Scientist: The target is an archaeal KEOPS complex subunit, or possibly one domain of it: MKVKEVKAVIELKVPCPEVVFSSINPEIREPPTDRYTGKLKKDKGKVTFEFKAKDLVAFRAAINAYIRWVRSICEIYDIYLKEGLK

The starting nanobody is: QVQLVESGGGLVQAGGSLRLSCAASGFISDDGIIAWYRQAPGKEREWVAAINGGGDITRYADSVKGRFTISRDNAKNTVYLQMNSLKPEDTAVYYCNVAQFRLIRRPLQYWGQGTQVTVSA

Backbone model:
């Protein structure tokens, strides 16, 4: 069975929506492949991904990459929040 | 530019409570970090508590967990530190700090002038 299209809306509650947006938005606007498109929005306390992909493989790859980037950015922010500023 | 004014310090007996206020003028982003620090005479400045600009994430030093609560009123652009069960070792000048988080560079920091808290035995 072939999946011919995937559409997804993913909301992430994050402590640093402005940095997440500014870091990721340039990349998601110009993806490295034509197998998916994406948009990113920021709001108070959250970011929202909107994806459209041609197949499940492209969808999984995109999600894994972008969620990993969000996690990395938020981990850096939490270090500053937890340890104070030197 | 952000300017910070602390208030609410004073003299209190051990076991008592005080609420500190940090009134901010200027923009603090949702990614901003608003924190309280304290410095006792002859000691290094010590981080106490922090809250993010959105107001939904808080962190505390181990020495104050369960006794102190940081909170924010976004409408008044003010951060509070509720200090309960105060001990003589909490005696210090308490400073409010705002750091504008930036991924690649050190955060831009703004400091208040401090407010004295004295806890007598």
């Amino acid at each position: 069975m072939k999946v011919k299209e995937v559409k997804a809306v993913i909301e992430l509650k994050v402590p640093c929506p402005e940095v997440v947006f500014s870091s990721i938005n340039p990349e998601i606007r110009e993806p490295p492949t034509d197998r998916y498109t994406g948009k990113l929005k920021k709001d108070k306390g959250k970011v929202t991904f909107e994806f459209k992909a041609k197949d499940l493989v492209a969808f999984r790859a995109a999600i894994n990459a972008y969620i990993r980037w969000v996690r990395s950015i938020c981990e850096i922010y939490d270090i500053y929040l937890k340890e104070g500023l030197k | 530019q952000v300017q910070l004014v602390e208030s609410g310090g004073g003299l209190v007996q051990a076991g008592g409570s005080l609420r500190l206020s940090c009134a901010a003028s200027g923009f603090i982003s949702d990614d901003g970090i608003i924190a309280w620090y304290r410095q006792a005479p002859g000691k290094e400045r010590e981080w106490v508590a922090a809250i993010n600009g959105g107001g939904d994430i808080t962190r505390y030093a181990d020495s104050v967990k369960g006794r102190f609560t940081i909170s924010r009123d976004n409408a008044k652009n003010t951060v509070y530190l509720q200090m309960n069960s105060l001990k003589p070792e909490d005696t210090a000048v308490y400073y409010c700090n705002v750091a504008q988080f930036r991924l690649i560079r050190r955060p831009l920091q703004y400091w208040g002038q401090g407010t004295q808290v004295t806890v007598s035995a």

Where does it sit?

Colleague: On a mostly helical patch of the target, spanning P15 to S23 and I73 to L85. Numbering runs sequentially along each chain, with no antibody scheme. All structures and binding effects here are computed by modelling, not measured.

Scientist: The first trial is N52R, in the nanobody's CDR2. N52 hydrogen-bonds to the target's P15 backbone and lies against Y77. What happens?

Colleague: Predicted affinity rises sharply, and this becomes the working design. R52 keeps the same partners, so its own contacts don't explain the gain. CDR3 rearranges, which may help: its R102 backbone bonds to target S22, and its I104 meets target V19 and I73.

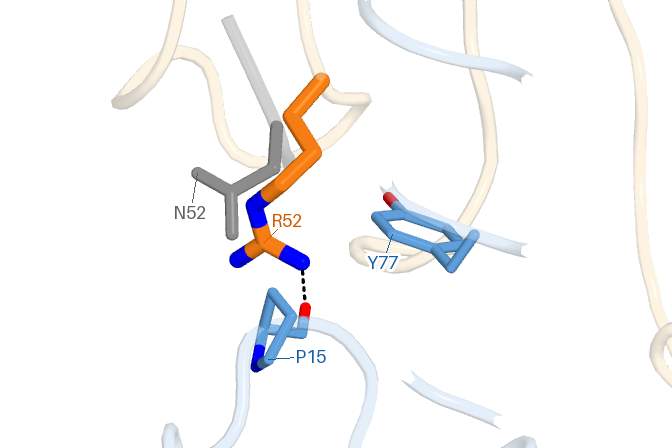
N52R beside target P15 and Y77, with the old side chain gray, the new one orange and target residues blue. In every panel, a dashed line is a polar contact in that particular model; the text goes by what most predictions agree on, which may be fewer bonds.

Scientist: What about D31L/G32R in CDR1? D31 touches target C16 and E18 and hydrogen-bonds to the E18 and V19 backbone and to Y77. G32 grazes Y77.

Colleague: The pair is predicted to weaken binding greatly, and no reliable pose emerges. Leucine's side chain cannot hydrogen-bond, and arginine may crowd the glycine's spot; either could be responsible.

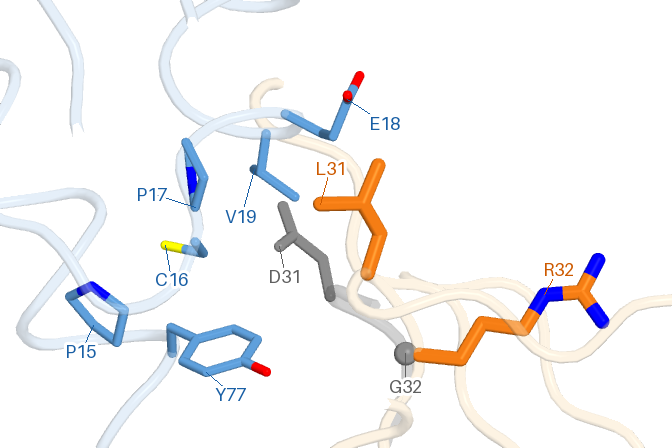
D31L/G32R overlaid on the earlier pose, near target P15 to V19 and Y77.

Scientist: And D31E/L103N? D31 has those same contacts, while L103, in CDR3, rests on target S23.

Colleague: Predicted affinity rises, so both mutations join the working design. E31 keeps the hydrogen bonds and adds packing on target P17 and V19, while N103 only brushes S23. The nanobody's R52 gains a hydrogen bond to target Y77, and its I104 backbone one to S23. Glutamate's longer reach plausibly helps, though the mutations aren't tested separately.

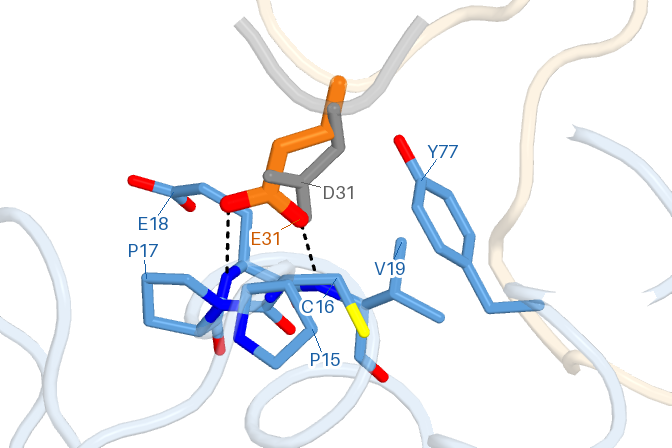
D31E with target P15 to V19 and Y77.

Scientist: Next is E31A/I104V. E31 covers target C16 to V19. I104 nestles among target V19, I73, I76, Y77 and Y80.

Colleague: Predicted affinity falls steeply. A31 retains only its backbone bond to Y77. V104 stops packing on Y80, and its backbone bond moves from S23 to Y80. Both smaller side chains probably give up useful contact.

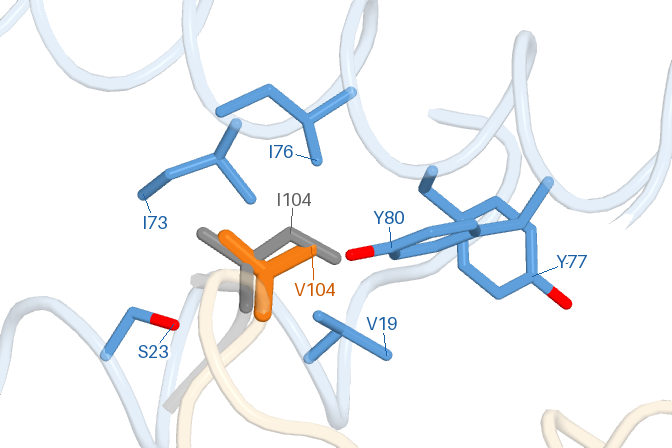
I104V among target V19, S23, I73, I76, Y77 and Y80.

Scientist: How does R59P/F101Y fare? R59, in CDR2, lies along target L81 and K82, and F101, in CDR3, contacts target V19, Y77 and Y80.

Colleague: It is predicted to weaken binding severely, leaving the placement uncertain. Proline could distort the nanobody's strand, or the added hydroxyl could sit poorly in a hydrophobic spot.

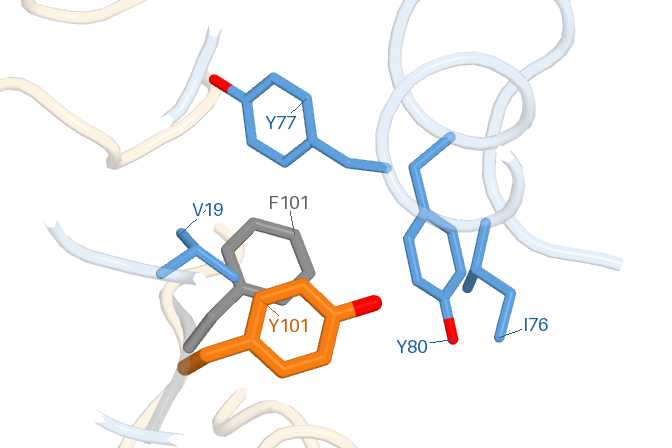
F101Y overlaid on the earlier pose, near target V19, I76, Y77 and Y80.

Scientist: Suppose those same residues, with the same contacts, become R59F/F101P?

Colleague: Predicted affinity drops heavily here too, with no dependable pose. Losing the ring at 101 and constraining the loop may be costly, but the change at 59 could also matter.

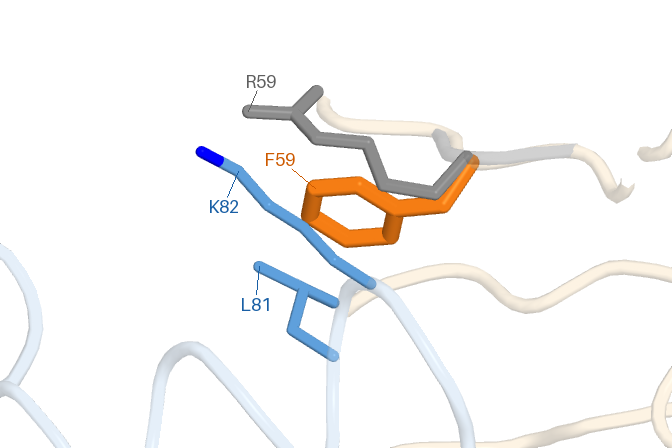
R59F overlaid on the earlier pose, beside target L81 and K82.

Scientist: Then R52L/F101M/Q109Y. R52 bonds to target P15 and Y77, F101 sits against V19, Y77 and Y80, and Q109, in CDR3, touches target L85.

Colleague: A large fall in affinity is predicted, and the model cannot settle on a complex. Leucine lacks arginine's polar end and methionine lacks a flat ring, but the blame can't be divided among these mutations.

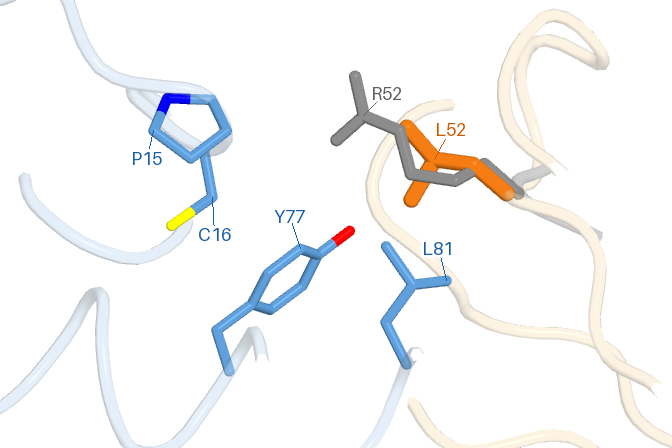
R52L overlaid on the earlier pose, with target P15, C16, Y77 and L81.

Scientist: What of A50L/I104L? A50, in CDR2, just reaches target L81, and I104 occupies its hydrophobic patch.

Colleague: Together they are predicted to weaken binding greatly. L50 packs on L81, but the nanobody's framework W47 loses target K82 to G84. L104 keeps only I73 and I76. Bulk at 50 may displace W47, and leucine's different branching may fit the patch less well.

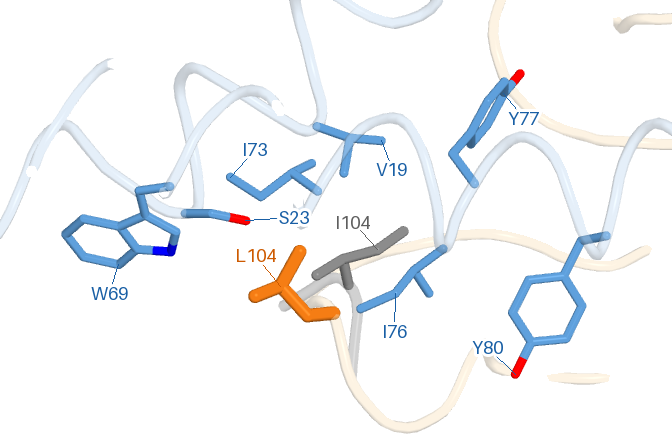
I104L with target V19, S23, W69, I73, I76, Y77 and Y80.

Scientist: Now R102I/N103S/P107I, all in CDR3. R102's backbone bonds to target S22, N103 skims S23, and P107 touches Y80.

Colleague: This set is predicted to strengthen binding and enters the working design. I102 keeps the backbone bond, S103 settles against S23, and I107 spans target Y80 and L85. The nanobody's R52 also reaches target L81. Fuller hydrophobic packing is a plausible reason, though no mutation earns the credit alone.

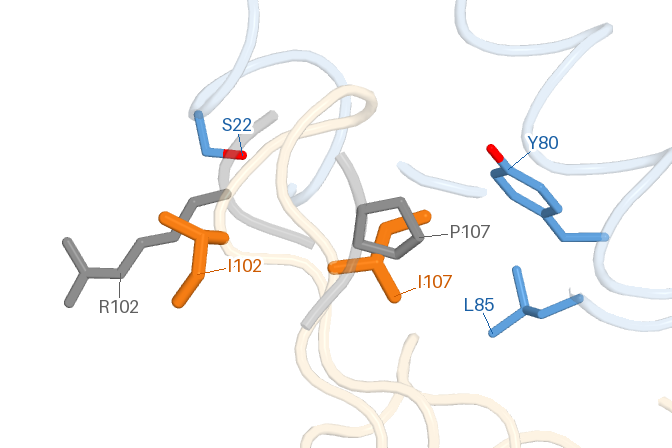
P107I and R102I with target S22, Y80 and L85.

Scientist: And R59L/N97Y/A99F? R59 lies on target L81 and K82. At the base of CDR3, N97 grazes target L85 and A99 packs against it.

Colleague: Predicted affinity plunges, and no trustworthy pose remains. The new aromatic rings may overfill the space around L85.

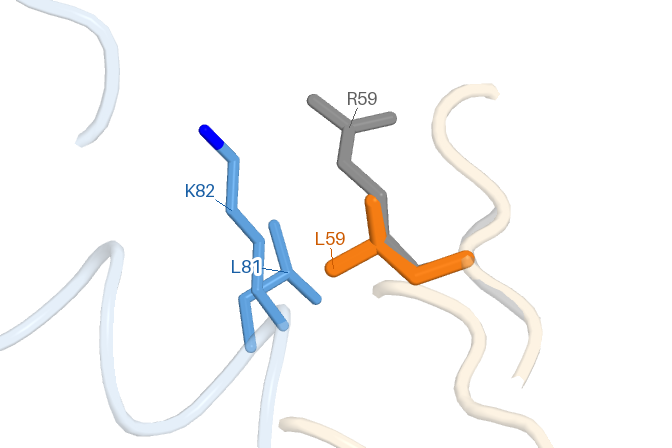
R59L overlaid on the earlier pose, beside target L81 and K82.

Scientist: How about R59Y/N97D/I107L? R59 and N97 sit as before, and I107 bridges target Y80 and L85.

Colleague: Binding is predicted to weaken substantially. Y59 still covers L81 and K82, but D97 only brushes Y80, and L107 loses Y80 and scarcely meets L85. The nanobody's I104 also lets go of target Y77 and Y80, and its E31 of V19. That suggests a looser overall fit.

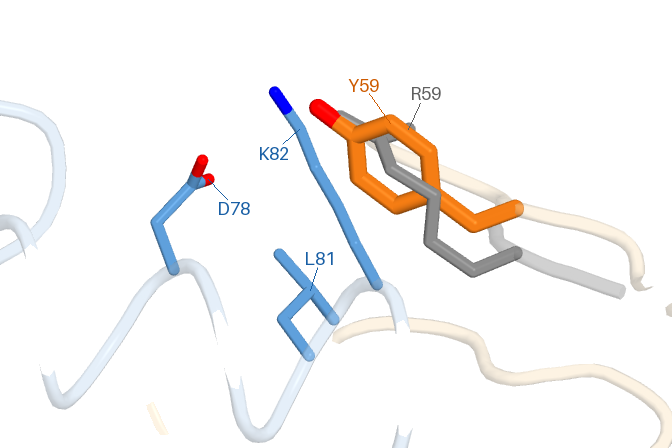
R59Y with target D78, L81 and K82.

Scientist: Take I104K/Q109W. I104 is surrounded by target V19, I73, I76, Y77 and Y80, and Q109 leans on L85.

Colleague: Predicted affinity falls a long way, without a credible pose. A charge in that oily patch is probably costly, although tryptophan's bulk may contribute.

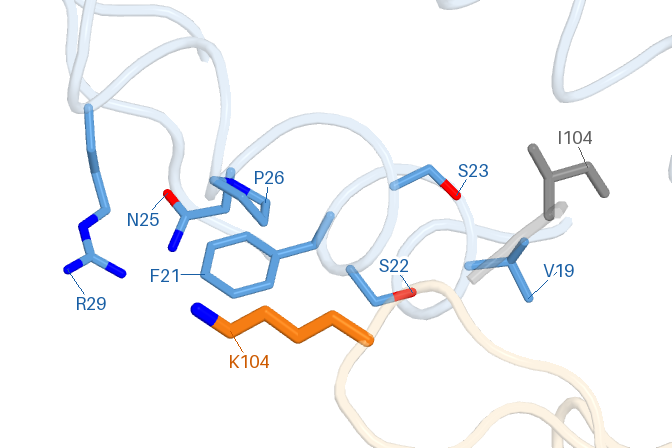
I104K overlaid on the earlier pose, near target V19, F21, S22, S23, N25, P26 and R29.

Scientist: What does R52L do alone? R52 hydrogen-bonds to target Y77 and the P15 backbone, and packs on Y77 and L81.

Colleague: It is predicted to weaken binding. L52 preserves the packing but loses both hydrogen bonds, so polar contact seems to matter here. Since asparagine also bonded to P15 yet ranked well below arginine, reach may count too.

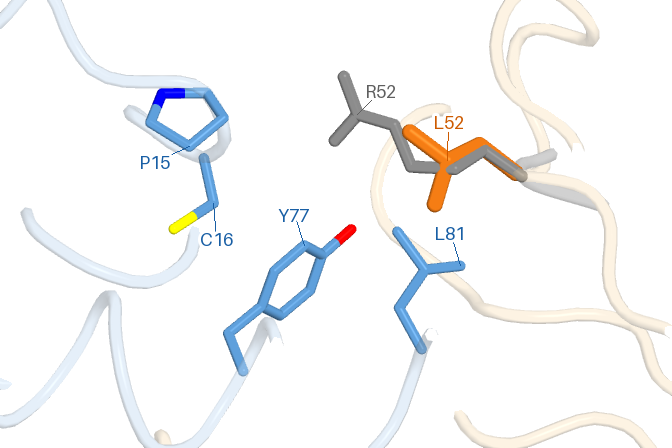
R52L with target P15, C16, Y77 and L81.

Scientist: And N97W alone, where N97 makes only glancing contact with target L85?

Colleague: Predicted affinity falls sharply, and the pose becomes unreliable. A large ring probably has no room here or disturbs the base of CDR3. Light contact need not mean spare space.

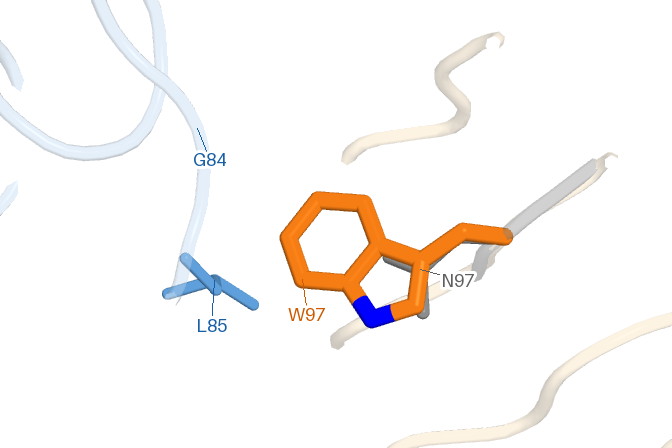
N97W overlaid on the earlier pose, near target G84 and L85.

Scientist: Consider A50K/R59L/I102R. A50 grazes target L81, R59 covers L81 and K82, and I102's backbone bonds to S22.

Colleague: Predicted affinity falls. K50 hydrogen-bonds to the target's Y80 and L81 backbone, and L59 and R102 keep their predecessors' contacts. But the nanobody's W47 loses target K82 to G84, as it did in the A50L variant, hinting that a larger residue at 50 pushes it away.

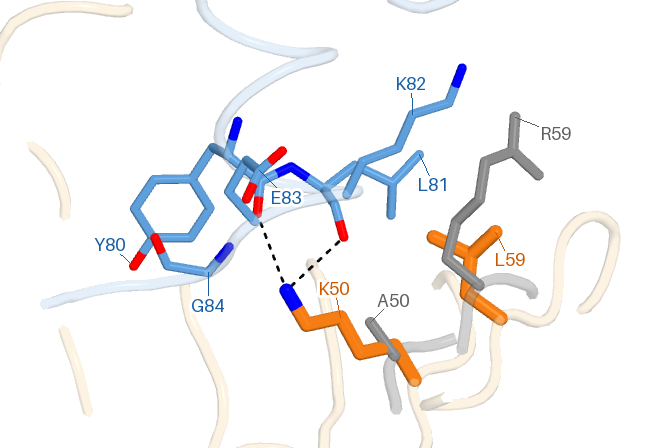
R59L and A50K with target Y80 to G84.

Scientist: What about I33F in CDR1? I33 rests on target Y77, Y80 and L81.

Colleague: Predicted affinity is essentially unchanged, so the working design keeps isoleucine. F33 touches the same residues, suggesting that either hydrophobic shape serves.

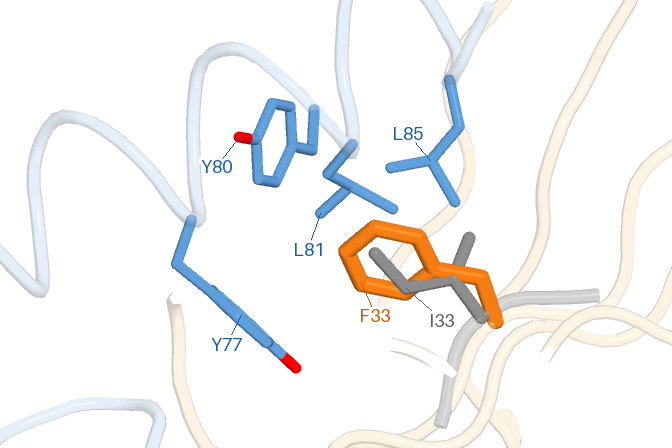
I33F with target Y77, Y80, L81 and L85.

Scientist: Which design comes out best overall?

Colleague: The one carrying D31E/N52R/R102I/L103S/P107I. It has a confidently modelled interface and is predicted to bind far more strongly than the start.

Its sequence is: QVQLVESGGGLVQAGGSLRLSCAASGFISDEGIIAWYRQAPGKEREWVAAIRGGGDITRYADSVKGRFTISRDNAKNTVYLQMNSLKPEDTAVYYCNVAQFISIRRILQYWGQGTQVTVSA

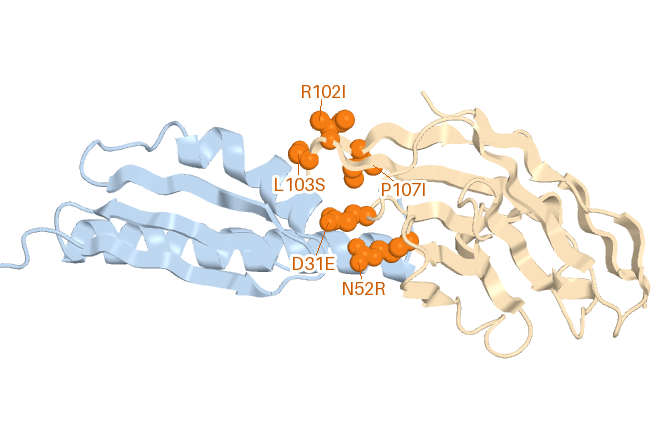
The final complex, with the target pale blue, the nanobody pale orange and side chains that differ from the start as orange spheres.

Scientist: So what does this target want from a binder?

Colleague: The predictions favor hydrophobic cover for the target's V19, I73, I76, Y77, Y80, L81 and L85, supplied by the nanobody's I104, F101, I107 and isoleucine or phenylalanine at 33. At the edge, they favor long polar side chains that reach the target's backbone: E31 for E18 and V19, and R52 for P15. The nanobody's backbone at 102 and 104 bonds to target S22 and S23, while its W47 and R59 cover the stretch from L81 to G84.

They argue against leucine at 52 and tryptophan at 97. They also disfavor enlarging A50 or A99, putting a side chain that cannot hydrogen-bond at 31, and replacing R59, F101 or I104, even with close relatives. Those warnings are less certain, because each comes from mutations made in combination.